Substitutions in a nanobody designed against PilT

The target is the twitching motility protein PilT from Cyanophyceae, an ATPase that drives retraction of type IV pili. The site combines helical surfaces with neighboring loops, and the binder is a nanobody. All structures and binding outcomes here are computational estimates, and none has been measured.

Target sequence: MYILNTDILLDVLKGNKQAIAWFSTLTEVPMITYTVFQELMEIVRNQEQVHQMFQFIAPLPIIWPTREESAKASAYYPQCLSYGLGSIDAEIAVCAIERSATLCTLNVKKYQVIPNLKVIKPYGRSVKEKTA

Starting nanobody: QVQLQESGGGLVQAGGSLRLSCAASGSISSSYVTTWYRQAPGKQREWVATMLGGGSTYYASSVEGRFTLSRDNAKNTVYLQMNSLKPEDTAVYYCNLLDRRGIYWGQGTQVTVSS

Folding the sequences together gives this model.
């Protein structure tokens, strides 16, 4: 099971061919968290883009954290701060860990510090992907 | 249960055209992603083209400018128009469909391009 972070979805939406090719290889429907959904909606600038974003997201199941997951994310947040990570990162991490899911992102280094979180970089040979 | 049926394959001379269809039966959502692949004998499966849920289309470099995706939502059918066909396009062409419930595969349709 894959959970896609915002950066992957933006690459797919923008037509990055490596992202599209990888997305097209999936054997299971990938998921997004509600936080990733909200981040995507924050980048749209006009009503045509809103419509395109909704149609792009519609085939992807949205994970709403359970009450238990939200409580765990809140309890985990202080430790995420010690890693230099925010509350969004704590929520995504808890959602992925609780579902034994793999988080897909171009920024694997950001999340590798989180214990028990599976993270992969699914594509990319771009020089910009190495901005550590 | 969703089932996909590819059709429109056949034998064509180089420079010719074919239109492949990928028709979905059963209950699918109104927004879905469709991908075409092809596989020639002894080769790995190759990505050909993808139409995202919003209708944006993307193509492999080997087919860009020659192949065009379109969709008839009333029939739940996606079309791959293949123009200027080359012998290198000879393969079994497969479609898949991704919606929120799953990913569905068709059986494939043979395209053969003779010189």
């Amino acid at each position: 099971m894959y959970i896609l972070n915002t950066d992957i979805l933006l690459d797919v939406l923008k037509g990055n061919k490596q992202a599209i090719a990888w997305f097209s290889t999936l054997t299971e429907v990938p998921m997004i968290t509600y936080t990733v959904f909200q981040e995507l909606m924050e980048i749209v600038r006009n009503q045509e883009q809103v419509h395109q974003m909704f149609q792009f997201i519609a085939p992807l199941p949205i994970i709403w954290p359970t009450r238990e997951e939200s409580a765990k994310a809140s309890a985990y947040y202080p430790q995420c701060l010690s890693y230099g990570l925010g509350s969004i990162d704590a929520e995504i991490a808890v959602c992925a860990i609780e579902r034994s899911a793999t988080l897909c992102t171009l920024n694997v280094k950001k999340y590798q510090v989180i214990p028990n979180l599976k993270v992969i970089k699914p594509y990319g040979r771009s020089v910009k992907e190495k901005t550590a | 249960q969703v089932q996909l049926q590819e059709s429109g394959g056949g034998l064509v001379q180089a420079g010719g055209s074919l239109r492949l269809s990928c028709a979905a039966s059963g209950s699918i959502s109104s927004s879905y992603v469709t991908t075409w692949y092809r596989q020639a004998p002894g080769k790995q499966r190759e990505w050909v083209a993808t139409m995202l849920g919003g209708g944006s289309t993307y193509y492999a470099s080997s087919v860009e400018g020659r192949f065009t995706l379109s969709r008839d939502n009333a029939k739940n059918t996606v079309y791959l128009q293949m123009n200027s066909l080359k012998p290198e396009d000879t393969a079994v062409y497969y479609c898949n469909l991704l919606d929120r419930r799953g990913i569905y595969w068709g059986q494939g349709t043979q395209v053969t391009v003779s010189s």

Residues are numbered sequentially along each chain, without an antibody numbering scheme. The site draws on target residues V12 to P30 and Q52 to P61. At the start, the binder's CDR1 meets target F23, Q55 and P59, while CDR2 reaches the region from V12 to S24, along with F56. CDR3 lies against target L26 to V29 and P59. The starting nanobody is the first working design, and each trial modifies the working design and is compared with it. Substitutions are carried forward only when they improve the prediction.

Trial 1 makes S31L+Y58I. Binder S31 hydrogen-bonds to target Q55 and touches P59, while binder Y58 bonds to the backbone of target L13 and rests against G15 and I20. The pair is predicted to be very harmful. No reliable binding pose emerges. The loss of two hydrogen-bonding hydroxyls is a possible cause, but their effects cannot be separated.

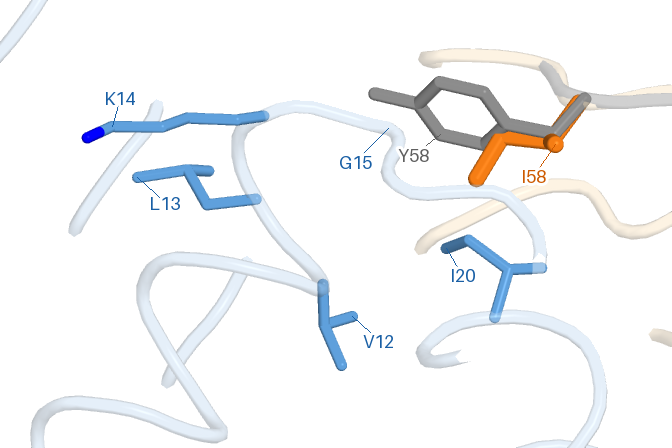
Y58I is overlaid on the earlier pose near target L13, G15 and I20, with the old side chain in gray, the new one in orange and target residues in blue. In every panel, a dashed line is a polar contact in that particular model; the text counts only contacts that most of the models share.

Trial 2 tests T50S in CDR2, where the threonine hydrogen-bonds to target S24. This substitution is predicted to be severely damaging, and the binder can no longer be placed with confidence. Serine keeps the hydroxyl, so the missing methyl group may be needed to fill space or to orient the bond.

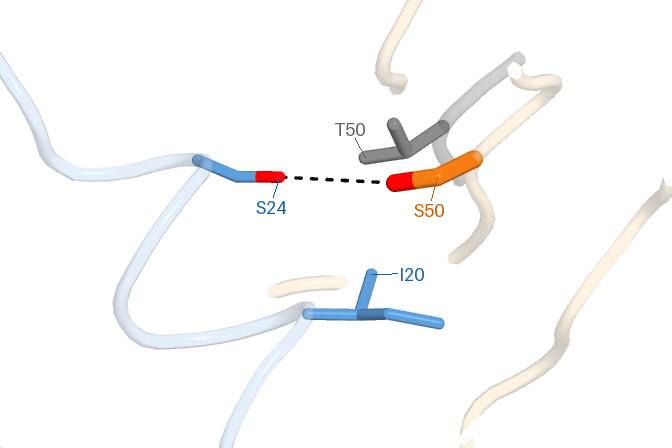
T50S is shown with target I20 and S24.

Trial 3 introduces G53P+G54T at two CDR2 glycines that only graze the target, the first at Q55 and the second at Q55 and F56. The change is predicted to be helpful and enters the working design. Binder P53 now lies against target Q55, F56 and P59, and binder T54 against Q52 and F56. The added surface, perhaps with a stiffer loop, appears to outweigh the loss of binder S31's hydrogen bonds to Q55.

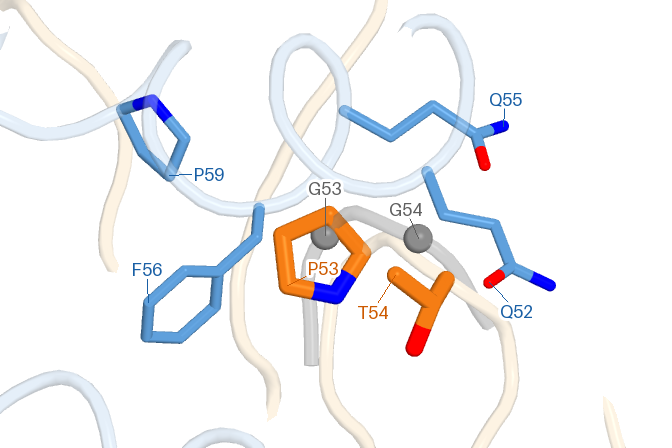
G53P+G54T is shown with target Q52, Q55, F56 and P59.

Trial 4 places L98K in CDR3, where the leucine contacts target V29 and P59. The variant is expected to be a weaker binder. The lysine trades those contacts for a hydrogen bond to the backbone of target S24 and contact with L26, which probably does not repay the cost of putting a charge in nonpolar surroundings.

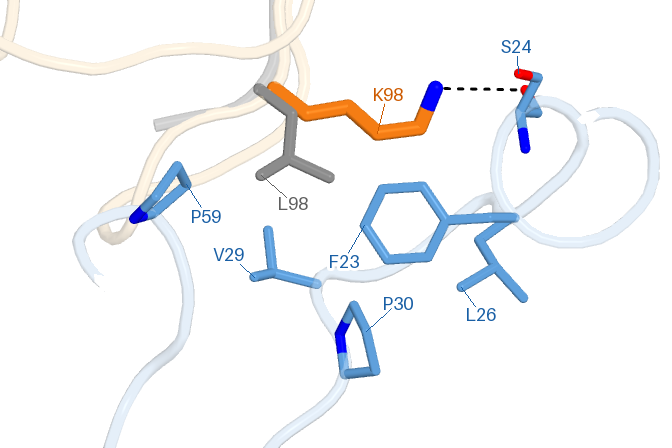
L98K is shown with target S24, L26, V29 and P59.

Trial 5 combines T35H+R100W. Binder T35 lies at the edge of contact with target S24, and binder R100 hydrogen-bonds to the backbones of target A58 and L60 while touching P59. Together the substitutions are predicted to be harmful. The histidine presses against target F23 and S24, and the tryptophan stays on P59 with a backbone-to-backbone bond. Binder T50 loses its bond to S24, which suggests crowding by the histidine, although the tryptophan may also contribute.

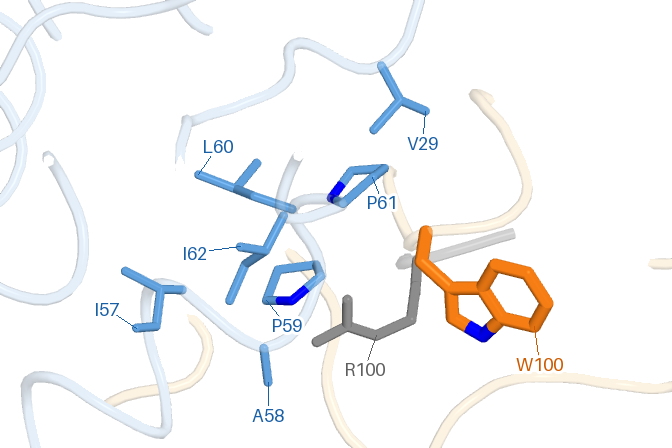
R100W is shown with target A58, P59, L60 and P61.

Trial 6 makes V33M+Y58L. In the working design, binder V33 touches target F23, and binder Y58 touches target G15 and I20. A much weaker binder is expected. Both new side chains keep those partners, but binder L52 loses target V12 and binder P53 loses target Q55. CDR2 may have shifted, though these small differences hardly explain so large a decline.

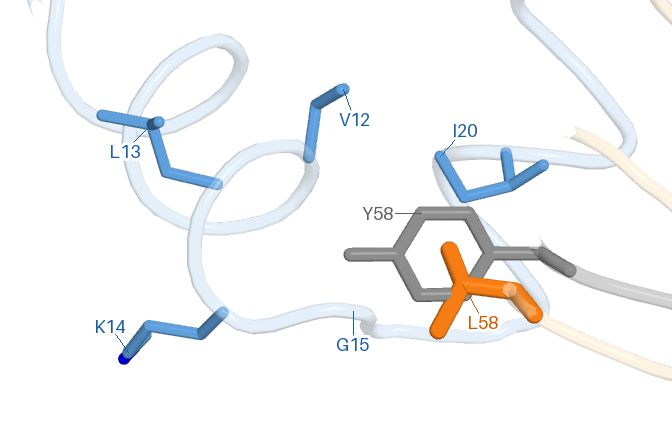
Y58L is shown with target L13, G15 and I20.

Trial 7 tests T54D+R100M. Binder T54 sits against target Q52 and F56, and binder R100 engages the target backbone on either side of P59. The combination is predicted to be damaging. The aspartate bonds to target Q52 and touches Q55 but leaves F56, while the methionine keeps only the P59 contact. Either the lost aromatic contact or the uncompensated loss of the arginine's bonds could be responsible.

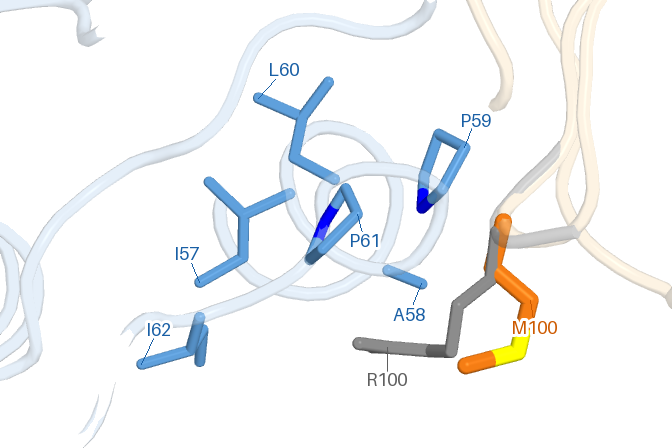
R100M is shown with target A58, P59, L60 and P61.

Trial 8 applies L98F to the leucine that meets target V29 and P59. It is predicted to be harmful. The ring actually reaches more of the target, touching F23, V29, P30, P59 and L60, so the contacts alone do not explain the result. A rigid, bulky side chain may simply fit this space less well.

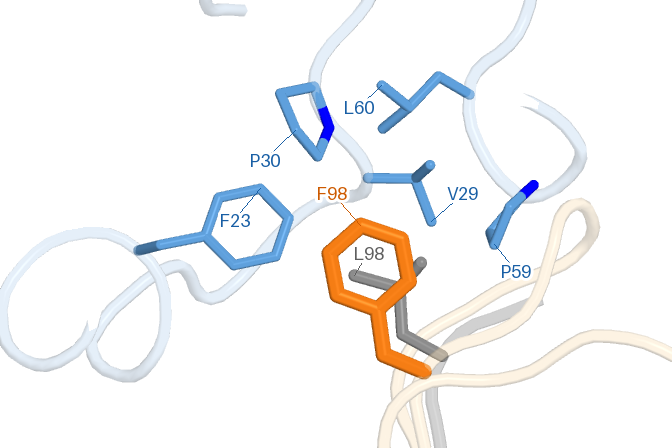
L98F is shown with target F23, V29, P30, P59 and L60.

Trial 9 makes R100I alone, replacing the arginine that touches target P59 and bonds to the backbones of A58 and L60. The substitution is predicted to be advantageous and is carried forward. Isoleucine gives up those bonds and lies against both target P59 and P61, while binder Y58 gains contact with target K14. A compact nonpolar side chain plausibly suits the two proline rings. Neither tryptophan nor methionine made the P61 contact in the earlier paired trials.

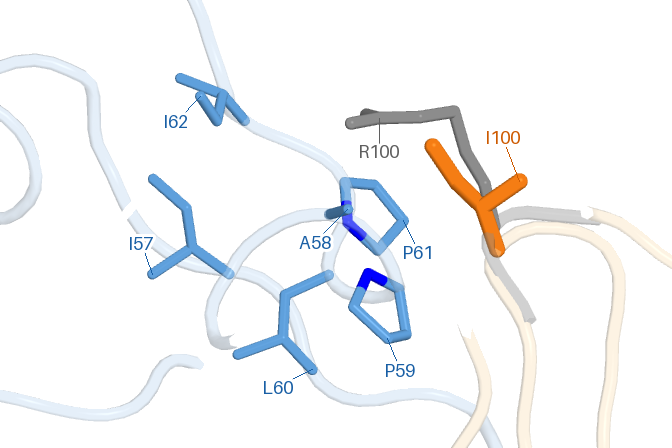
R100I is shown with target A58, P59, L60 and P61.

Trial 10 introduces S31E+Y58W. Binder S31 now touches target P59, and binder Y58 bonds to the target L13 backbone while contacting K14, G15 and I20. This pair is predicted to be highly damaging, leaving no dependable pose. A charge beside P59 or an oversized ring at binder position 58 could each be at fault.

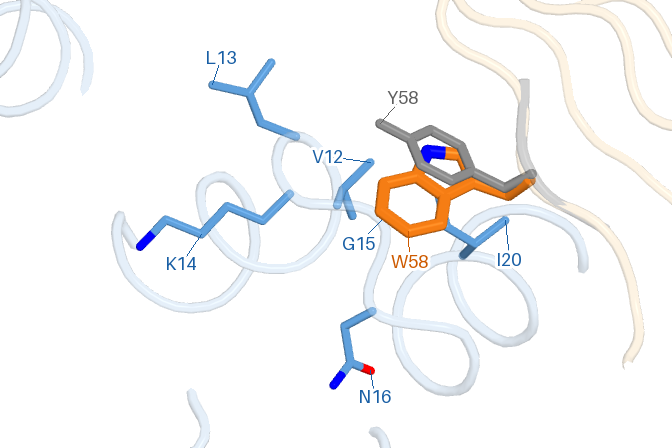
Y58W is overlaid on the earlier pose near target L13, K14, G15 and I20.

Trial 11 tests L98I+D99I. Binder L98 now contacts target F23 and V29, and binder D99 only brushes V29 and P59. The result is expected to be a far weaker binder. Contacts at both positions are unchanged, and although binder S31 loses target P59, that explains little. Two adjacent beta-branched residues might distort CDR3.

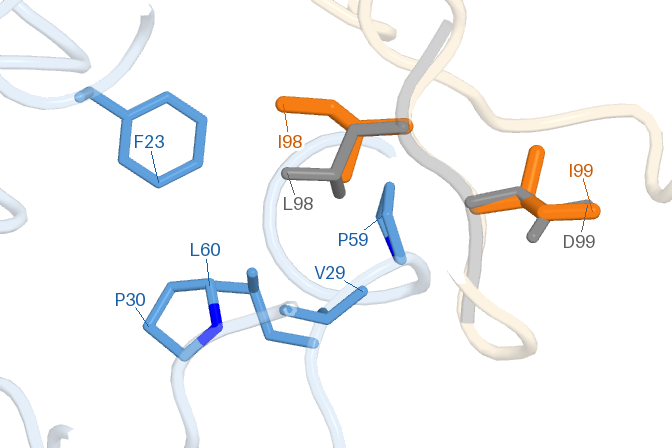
L98I+D99I is shown with target F23, V29 and P59.

Trial 12 combines Y58F+I103Y. Binder Y58 spans target L13 to G15 and I20, and binder I103 lies along target L26 to V29. These substitutions are predicted to be very harmful. The new tyrosine keeps the isoleucine's partners, whereas the phenylalanine loses the L13 bond and the K14 contact. Elsewhere, binder I100 gains target L60 and binder S31 loses P59. The missing hydroxyl is a likely cause, but added bulk at position 103 cannot be excluded.

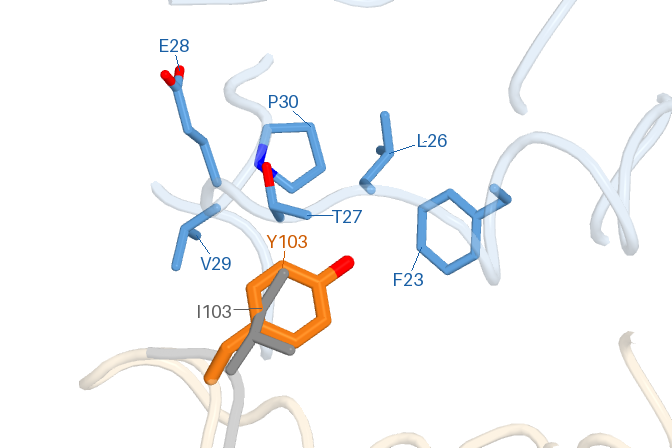
I103Y is shown with target L26, T27, E28 and V29.

Trial 13 makes Y58R+G102K, changing the tyrosine bonded to target L13 and a CDR3 glycine that scarcely reaches target V29. The variant is expected to bind much more weakly, and its placement is uncertain. Arginine may be a poor stand-in for the phenol ring, or CDR3 may need the glycine's flexibility.

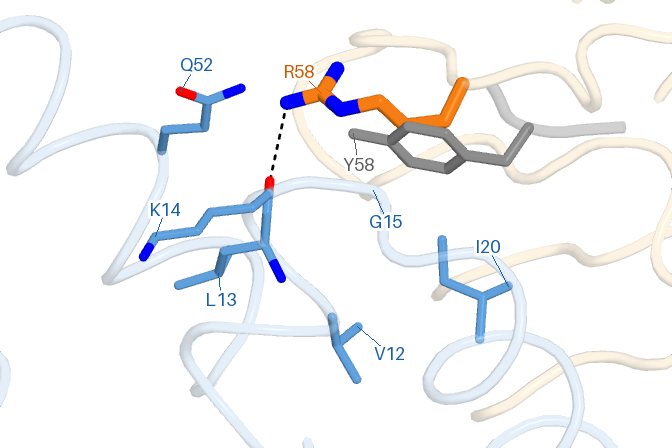
Y58R is shown with target L13, K14, G15 and I20.

Trial 14 tests T50H+N96T. Binder T50 touches target I20 and bonds to S24, which binder N96 contacts only marginally. The pair is predicted to be severely damaging, with no credible pose. Taken with T50S, this suggests a tight size requirement at position 50, although N96T may share the blame.

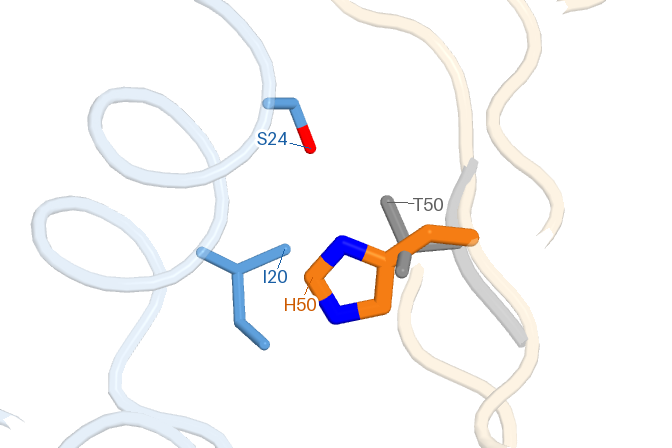
T50H is overlaid on the earlier pose near target I20 and S24.

Trial 15 introduces S56T at a CDR2 serine with no consistent target contact. It is predicted to be harmless but brings no clear gain, so it is not kept. The threonine also stays clear of the target, which probably explains the neutral result, even though binder Y58 loses contact with target K14.

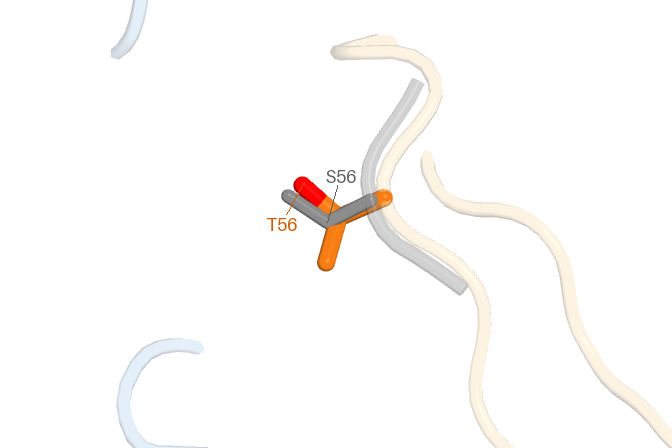
S56T is shown with no target residue close enough to draw.

Trial 16 makes P53G, restoring glycine where the proline now touches target Q55 and P59. The reversion is predicted to be tolerated, with essentially no change, and the working design keeps proline. Glycine only grazes Q55, but binder S31 bonds to that residue's backbone, binder T54 gains contact with it, and binder L52 reaches target I20. These gains may offset the lost proline contacts and those of binder S31 with P59 and Y58 with K14. The result hints that G54T supplied much of the benefit in trial 3.

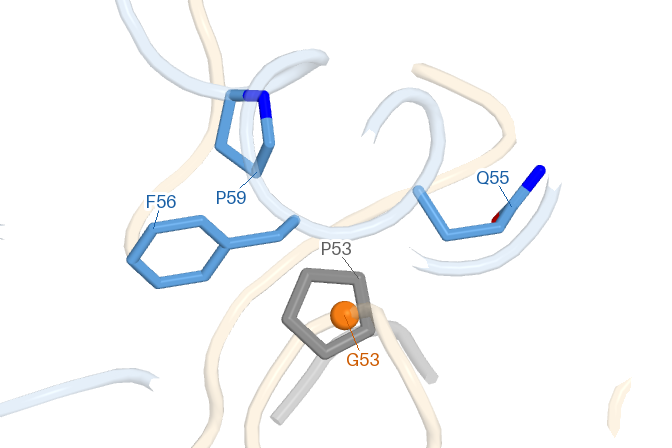
P53G is shown with target Q55, F56 and P59.

Trial 17 combines V33F+R101Y. Binder V33 touches only target F23, and binder R101 has no stable target partner. This variant is expected to be a stronger binder and becomes the working design. The phenylalanine spans target F23, F56, P59 and L60, although binder L52 loses target V12. The tyrosine makes no lasting contact, so better filling of the hydrophobic patch is the likelier explanation, but the pair is not separated.

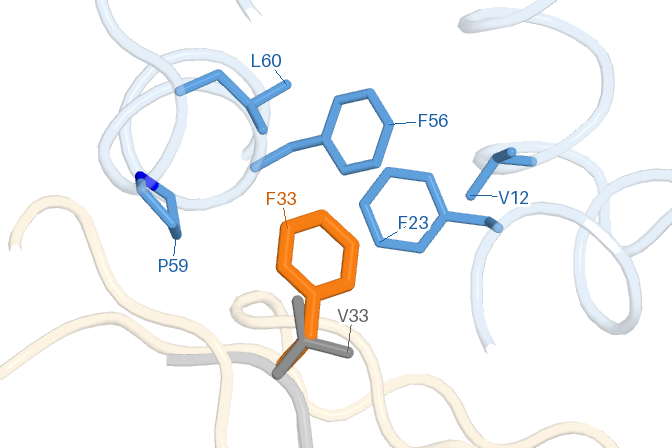
V33F is shown with target F23, F56, P59 and L60.

Trial 18 applies F33E to the ring that contacts target F23, F56, P59 and L60. It is predicted to be very harmful, and no reliable pose remains. Glutamate probably both removes the packing and forces a charge against nonpolar side chains.

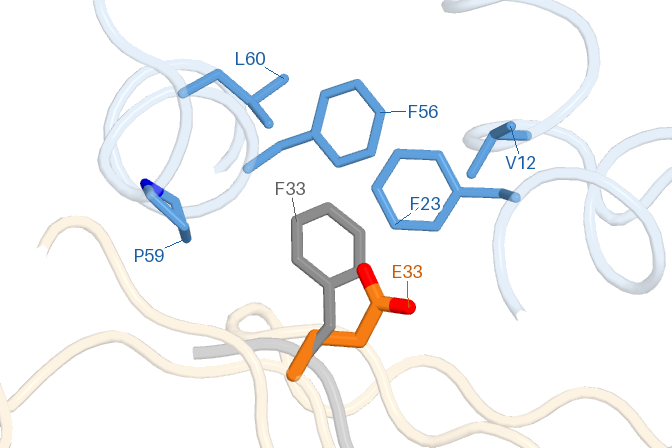
F33E is overlaid on the earlier pose near target F23, F56, P59 and L60.

The best design is that of trial 17, which carries V33F+G53P+G54T+R100I+R101Y. It is expected to be a much stronger binder than the starting nanobody, and its interface is modelled with confidence.

Final nanobody: QVQLQESGGGLVQAGGSLRLSCAASGSISSSYFTTWYRQAPGKQREWVATMLPTGSTYYASSVEGRFTLSRDNAKNTVYLQMNSLKPEDTAVYYCNLLDIYGIYWGQGTQVTVSS

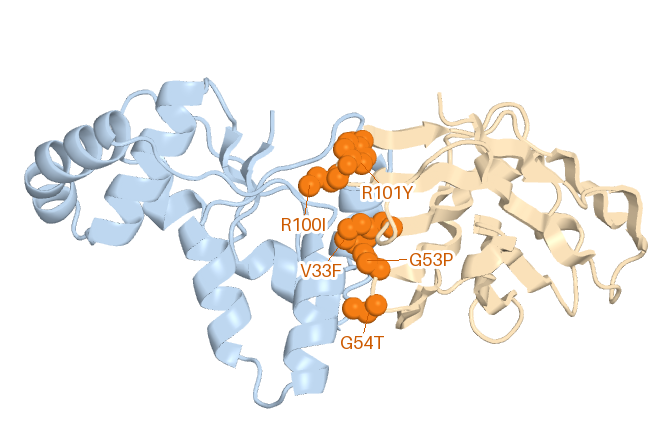
The final complex is shown with the target in pale blue, the binder in pale orange and the side chains that differ from the start as orange spheres.

The predictions favor well-fitted nonpolar side chains over the target surface formed by F23, V29, F56 and P59 to P61. On the binder, this means phenylalanine at 33, leucine at 98 and isoleucine at 100, with I103 along the adjacent target loop. Threonine at 54 adds contact with target Q52 and F56, while position 53 accepts proline or glycine and position 56 accepts serine or threonine.

Beside this patch, the favored design keeps a set of polar contacts. Binder T35, Y37 and T50 hydrogen-bond to target S24. Binder Y59 and S61 bond to target K17, which also forms a salt bridge with binder E64, and binder W47 covers target K17, I20 and A21. Tyrosine is the preferred residue at binder position 58, where it bonds to the target L13 backbone. Every variant replacing it fares much worse, although each also carries a second substitution. The predictions argue against charge at binder positions 33 and 98, against resizing T50, and against adding bulk at 98 merely to touch more of the target.